The target is a BrnT family toxin from an unclassified Massilia, possibly a single domain of the protein.

Target sequence: MLLWDENKRRQNLLSHGVDFALLEQSFGLPMQTEEDKTYAYGEQRLRSICWYYDRAVVVVWTPAGDDARIISSWKANHCETRKYLEEFSFPRSG

Starting nanobody, numbered sequentially along the chain like the target: QVQLVESGGGLVQPGRSLRLSCAASGYSISGFNAAWYRQAPGKQRELVASIIGDGVAKYADSVKGRFTISRDNGKNTVYLQMNSLKPEDTAVYYCNVGFGKYWGQGTQVTVSS

The predicted pose of the binder on its target:
């Protein structure tokens, strides 16, 4: 399941227009994932390009047992979006 | 839409091995999160193993060192190699793709003398 700090969710929604509570659908679609090496201390962070309704978003998150703890998310830029779309074919919405 | 078909289950003696396969059709599962769950009679479904994209595999403590999850994107298939099987591994095993989005119908694994 997805986990998050509620204060971070609210701030992320205000600052970036992405609601952590709506990212579960994105985790059910293809993701481009790499280790986020910008952290210096603490737990491993992953950086994923995901599909969020009609656009690509970046999600920074960490594995937490069987769950995913969301740290931040924002709209992907043009280059990131193009790269995502070039790599993946989407399932038709049912 | 993605369809998942598990195979490779059966009746085996303790200490033997099985390899489960989860073949996806209808769409490529490249990039999708994948997992194996199991459910024994009278118990809740439990996560056995998961793999994130091409990356980190995770395992329930009860199967670490005995089970291995893997994926072959060229064959559009997810695998569970189960070694050193024990009677407590008896369950219906389910393949899951897309973080709970797509489920197979399950394959029975029975470990008994």

None of these binders was made or tested, and every structure and binding effect is a prediction.

Applied to the starting design, our first baseline, G31Q+K58Q was predicted to strongly disfavor binding. The binder's Gly31, in CDR1, had made a backbone-to-backbone hydrogen bond with the target's Met31, while Lys58 in CDR2 only grazed Pro63. The variant had no reliable placement on the target. A side chain at 31 may have crowded the backbone pairing, but the two swaps could not be separated.

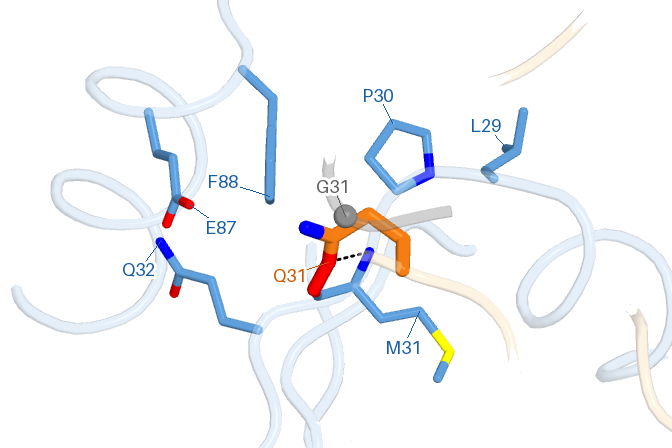
G31Q near the target's Pro30, Met31 and Gln32, with the old side chain gray, the new one orange and target residues blue. Here and below, any dashes link polar atoms that lie close in one sampled model; some don't hold up in repeat predictions, and the text doesn't count them.

Introducing G98S brought a steep decline in predicted binding. Gly98 in CDR3 had lightly touched the target's Phe27 and Gly28, and with serine the binding mode became uncertain. Such faint contacts explained little, though glycine can matter by leaving room or by allowing backbone angles that other residues resist.

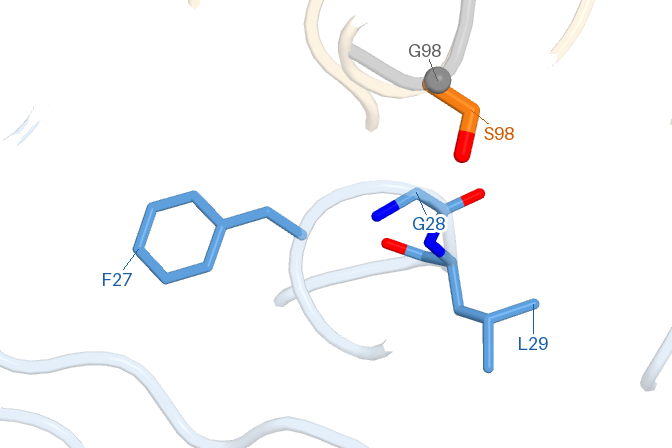
G98S overlaid on the baseline pose, beside the target's Phe27, Gly28 and Leu29.

The F32L+G98N mutant was expected to bind far less avidly than the baseline. Phe32 in CDR1 had rested against the target's Gly28, Leu29 and Pro30, a stretch well suited to a flat ring. Leucine removed that ring while asparagine added bulk at 98, and no dependable complex emerged. Either swap could have been responsible.

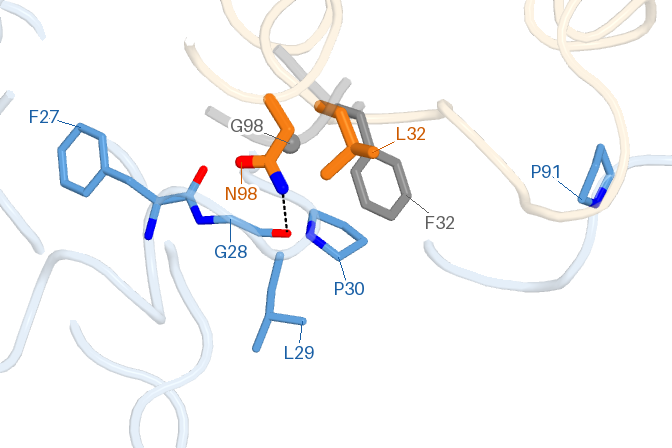
F32L+G98N with the target's Phe27, Gly28, Leu29 and Pro30.

The computed consequence of I52V+Y102E was greatly weakened binding. Ile52 in CDR2 had packed against the target's Trp61, whereas Tyr102 in CDR3 had no lasting contact. The variant found no clear pose. Valine, one carbon shorter, may have covered the tryptophan less well, or the new glutamate may have been unwelcome near an acidic target.

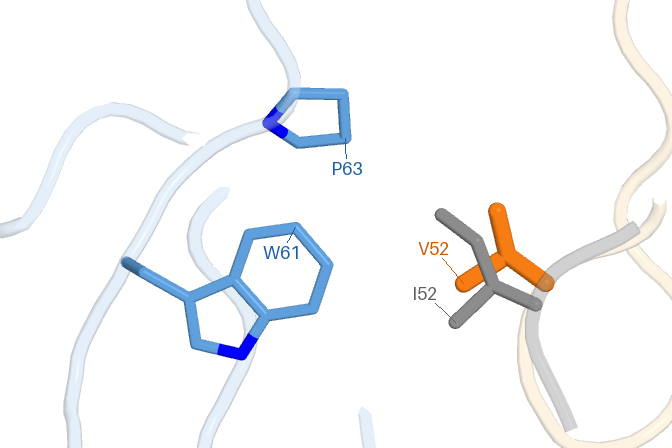
I52V overlaid on the baseline pose, near the target's Trp61 and Pro63.

The F99R variant was thought to leave the binder much less able to bind. Phe99 in CDR3 had nestled against the target's Met1 and Phe27, both nonpolar, and with arginine the complex could not be placed reliably. A charged group is costly to strip of water, and this patch probably offered it little in return.

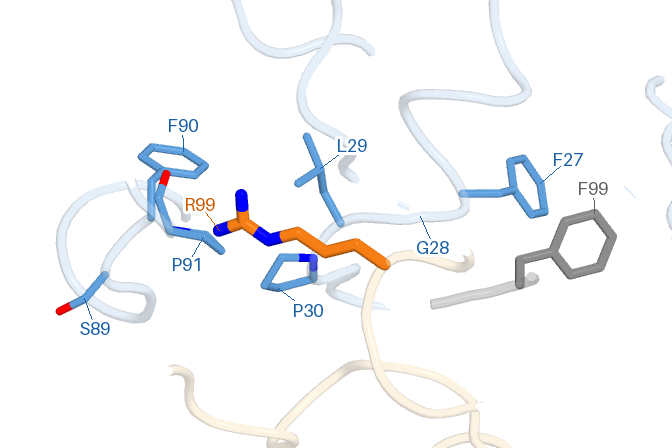
F99R overlaid on the baseline pose, with the target's Phe27, Gly28, Leu29 and Pro30.

F99N made predicted binding weaker, though the drop was less severe than with arginine. Again no trustworthy pose replaced the packing on the target's Met1 and Phe27. Asparagine is neutral but small and polar, so charge alone was unlikely to be the problem at this position.

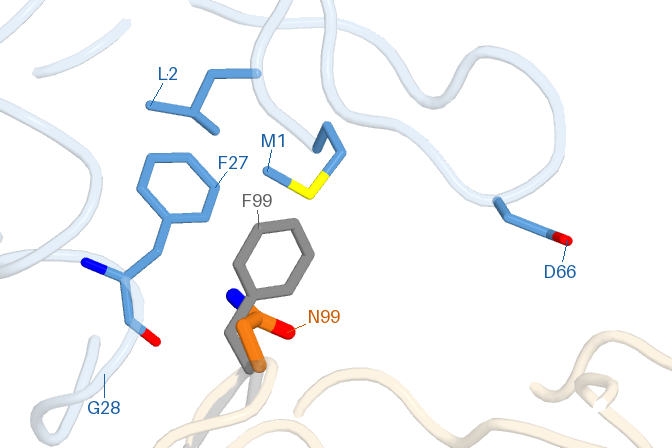
F99N overlaid on the baseline pose, near the target's Met1, Leu2 and Phe27.

Applied to the baseline, F99H heavily disfavored modelled binding. Histidine kept an aromatic ring, but a smaller and more polar one, and the pose was once more unresolved. Together, the three replacements suggested that the target's Met1 and Phe27 needed a large hydrophobic partner.

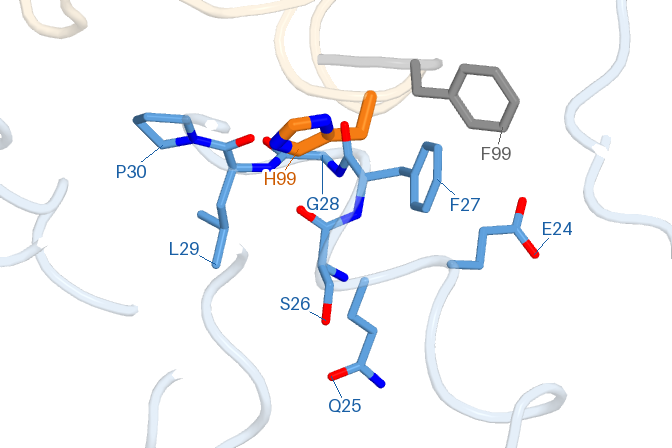
F99H overlaid on the baseline pose, by the target's Ser26, Phe27 and Gly28.

Introducing Y27F+G98S gave a sharp fall in expected binding. The binder's Tyr27, in CDR1, had leaned on the target's Pro91, and phenylalanine removed only its hydroxyl. The variant had no settled pose. Since G98S had done similar damage alone, this step said little about position 27.

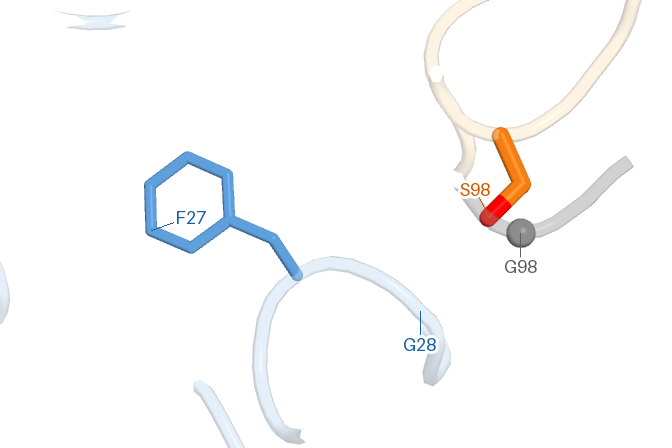
G98S beside the target's Phe27 and Gly28.

The S30Q+F32R mutant was predicted to bind much less tightly than the baseline. Ser30 in CDR1 had merely brushed the target's Pro30 and Phe88, while Phe32 had covered Gly28 through Pro30. No convincing complex formed. Trading that well-packed ring for a flexible, charged chain was the likelier cause, although neither swap was tried alone.

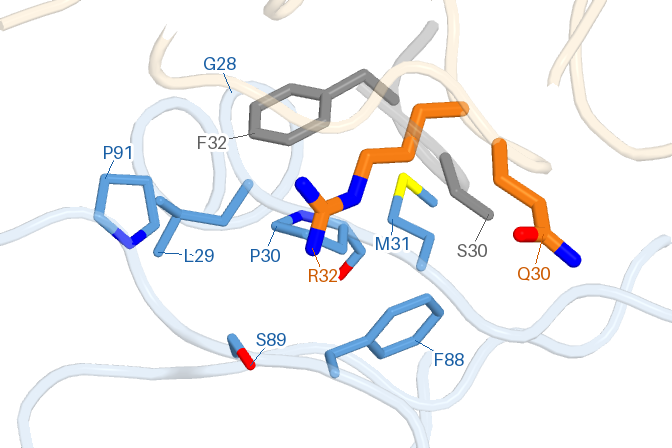
S30Q+F32R overlaid on the baseline pose, with the target's Gly28, Leu29, Pro30 and Phe88.

The modelled consequence of F32P+Y102S was severely weakened binding, and the binder's position became uncertain. Proline lacks the reach of the ring that had lain on the target's Gly28 through Pro30, and it constrains the backbone, here right beside the hydrogen-bonded Gly31. Tyr102 had no steady target contact, but its replacement could still have affected CDR3.

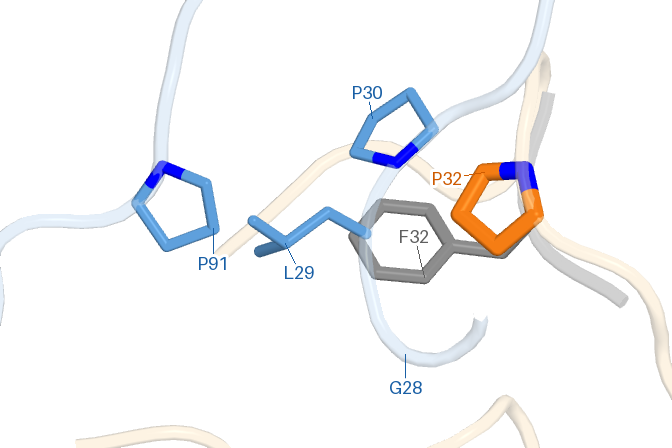
F32P overlaid on the baseline pose, against the target's Gly28, Leu29 and Pro30.

The S30R variant was thought to leave the binder far better able to bind, and it became the baseline. Where serine had only skimmed the target's Pro30 and Phe88, arginine formed a salt bridge with Glu87. Its length and positive charge suited a carboxylate that serine had not reached. The whole pose also shifted, so some of the gain may have come from a better fit elsewhere.

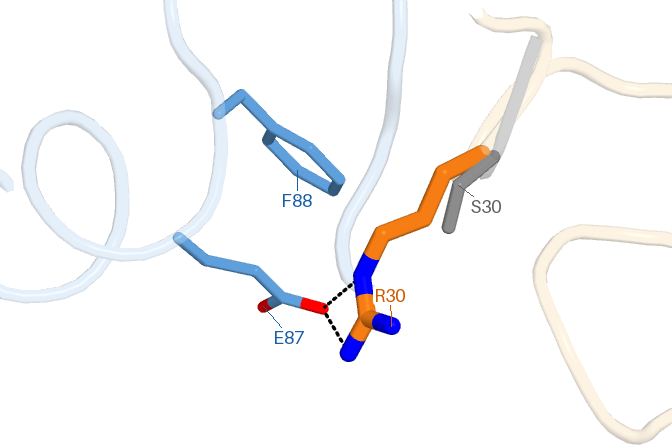
S30R with the target's Glu87 and Phe88.

F32Y made predicted binding essentially no different, and the baseline kept phenylalanine. Tyrosine lay on the target's Gly28, Leu29 and Pro30 just as before. The shared ring apparently did the work, with the hydroxyl tolerated but adding nothing.

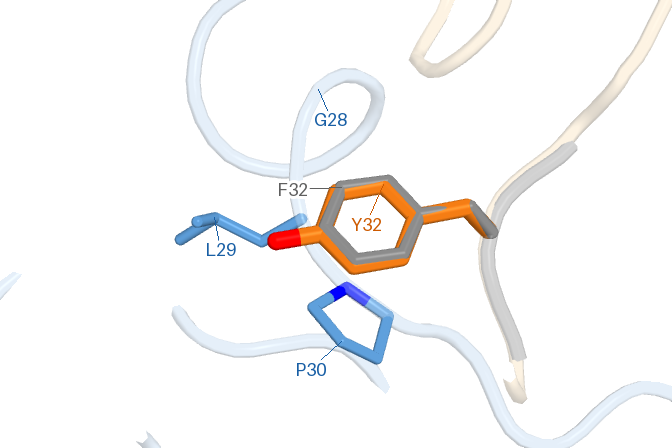
F32Y against the target's Gly28, Leu29 and Pro30.

Applied to the baseline, G53S was computed to strongly disfavor binding. Gly53 in CDR2 had no persistent contact; serine just touched the target's Thr33, and the binder's Val56 lost its packing on Leu46. These modest changes did not fully explain so large a drop. The loop may have needed glycine to hold its shape.

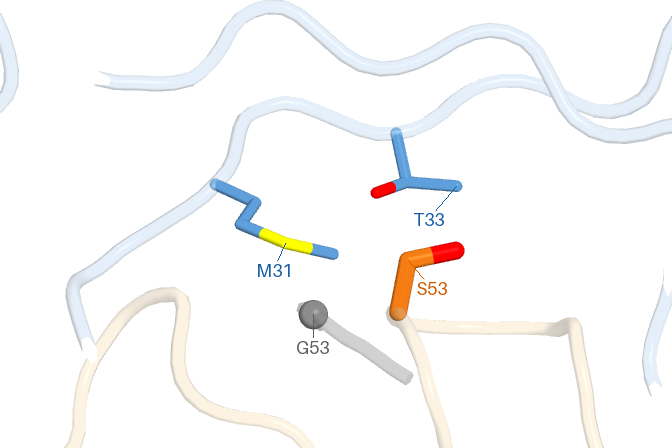
G53S near the target's Met31 and Thr33.

Introducing G31L led to a large decline in predicted binding. The baseline's backbone hydrogen bond to the target's Met31 gave way to an ill-defined pose. This time the swap at 31 stood alone, supporting the idea that the two backbones met too closely to admit a bulky side chain.

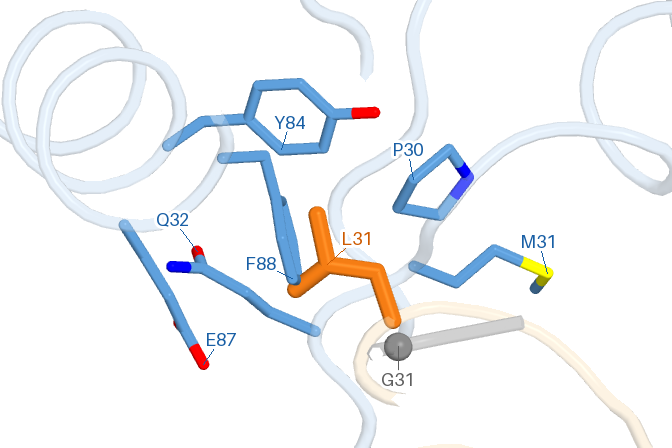
G31L overlaid on the baseline pose, by the target's Pro30, Met31, Gln32 and Phe88.

The G31E+N33D mutant was expected to bind far more weakly than the baseline. Asn33 in CDR1, initially hydrogen-bonded to the backbone of the target's Phe27, by now only grazed Phe27 and Met31. The variant could not be positioned with confidence. Losing Gly31 again may have been enough, and two added negative charges near the target's Glu87 could have compounded it.

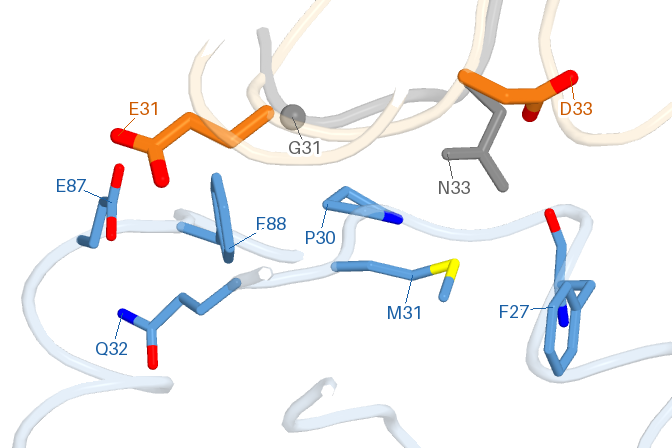
G31E+N33D overlaid on the baseline pose, with the target's Phe27, Met31 and Glu87.

The predicted consequence of Y27D+R30W was weakened binding. Trp30 hydrogen-bonded to the target's Glu87 and packed on Phe88, but the salt bridge was gone. Asp27 gave up tyrosine's contact with Pro91, and the binder's Val56 came away from Leu46. A neutral hydrogen bond may have been a poor substitute for the charge pair, though the aspartate could have shared the blame.

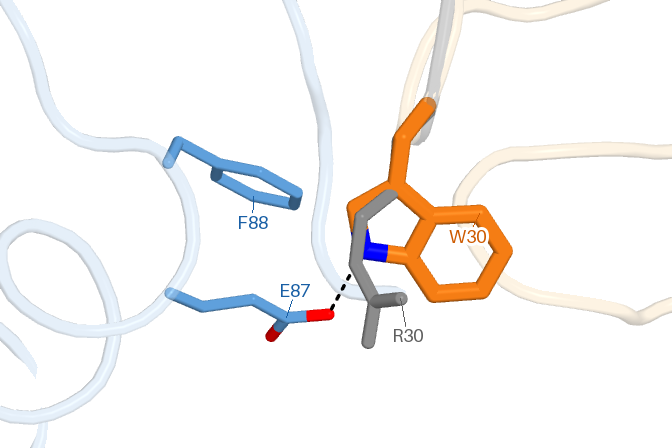
R30W with the target's Glu87 and Phe88.

The F32W+I52V variant was thought to leave the binder less able to bind. Trp32 still covered the target's Gly28 through Pro30. In the shifted pose Ile52 had packed on Thr33, Leu46 and Trp61, and valine reached only Thr33 and Trp61. The shorter side chain probably underfilled this site, but a cost from the larger ring could not be excluded.

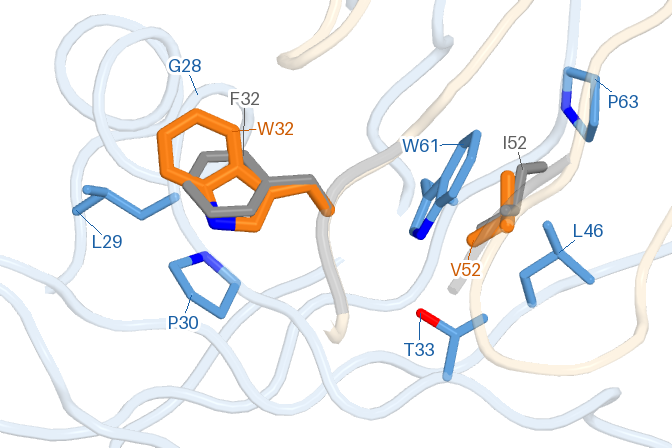
F32W+I52V with the target's Gly28, Leu29, Pro30, Thr33, Leu46 and Trp61.

G100K made predicted binding stronger and was carried into the baseline. Gly100 in CDR3 had made no steady contact, whereas lysine packed on the target's Asp66 and formed salt bridges with Asp66 and Asp67. As at position 30, a long, positively charged side chain appeared to profit from acidic residues within its reach.

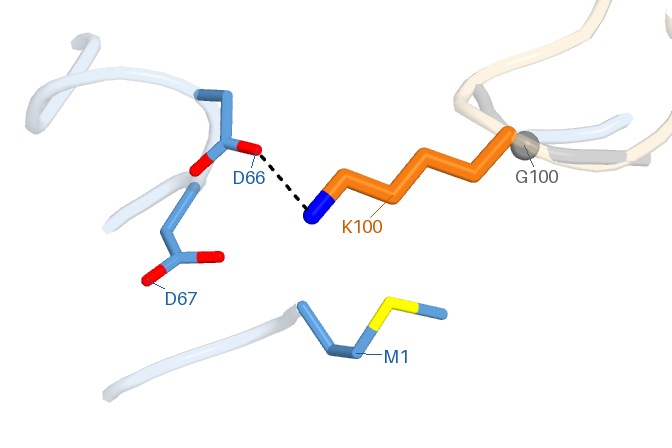
G100K near the target's Met1, Asp66 and Asp67.

Applied to that baseline, Y27S+G55V favored modelled binding, and both swaps were kept. Tyr27 had by then only brushed the target's Phe90 and Arg92, and serine made no lasting contact. In CDR2, Val55 packed on Glu34 and Glu35 where glycine had offered nothing; even glutamate has nonpolar carbons to lean on. The binder's Val56 traded Leu46 for Glu35, and its Asp54 no longer sat near the like-charged Glu87. Added packing and reduced repulsion plausibly both helped, though neither swap could be credited alone.

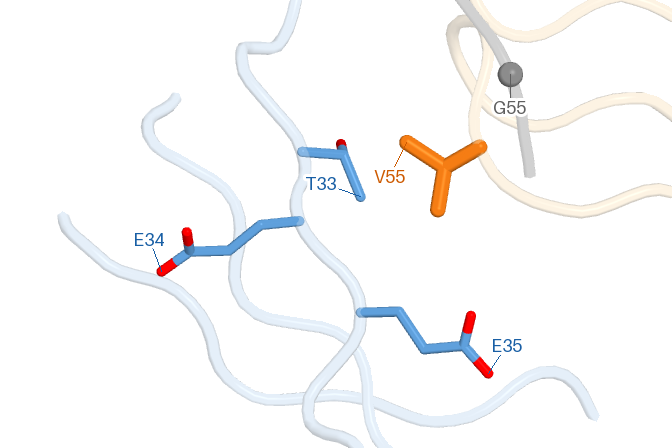
G55V beside the target's Thr33, Glu34 and Glu35.

The best design overall therefore carried Y27S+S30R+G55V+G100K. It was predicted to bind far better than the starting nanobody, through a confidently modelled interface.

Final sequence: QVQLVESGGGLVQPGRSLRLSCAASGSSIRGFNAAWYRQAPGKQRELVASIIGDVVAKYADSVKGRFTISRDNGKNTVYLQMNSLKPEDTAVYYCNVGFKKYWGQGTQVTVSS

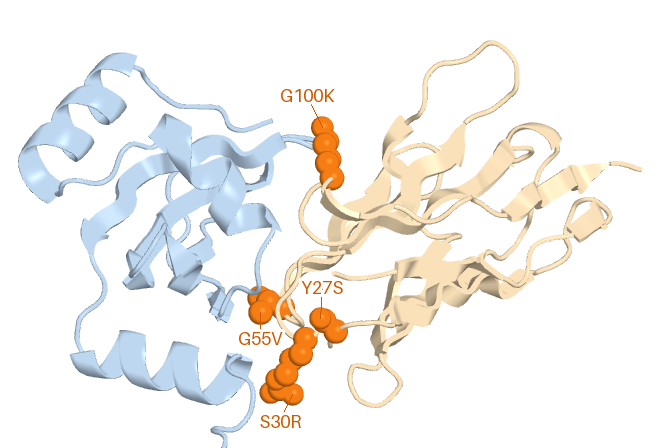
The final complex, with the target pale blue, the binder pale orange and the side chains that differ from the start as orange spheres.

For this target, the predictions favored a hydrophobic core flanked by positive charges. In the core, the binder's Phe99 packed on the target's Met1, Leu2, Phe27, Asp67 and Ala68. Position 32 suited phenylalanine or tyrosine over Gly28 through Pro30, and Gly31 paired its backbone with Met31. Isoleucine seemed the better fit at 52, against Thr33, Leu46 and Trp61.

Around that core, the models favored Arg30 opposite the target's Glu87 and Lys100 opposite Asp66, the two salt bridges present in the final complex. Val55 and Val56 added compact packing along Glu34, Glu35 and Gln44. The binder's framework residues Tyr37 and Leu47 also met Asp66, Lys58 lay on Pro63 and Lys101 on Gly28, although none was tested alone. A large ring at 27 appeared dispensable.

The predictions argued against polar or charged residues at 99, against giving up the ring at 32, and against replacing the glycines at 31, 53 and 98. Added negative charge also fared poorly, though always in company with another swap. The most promising places to build were positions with little or no contact, from which a longer side chain could reach the target's acidic residues while leaving the core intact.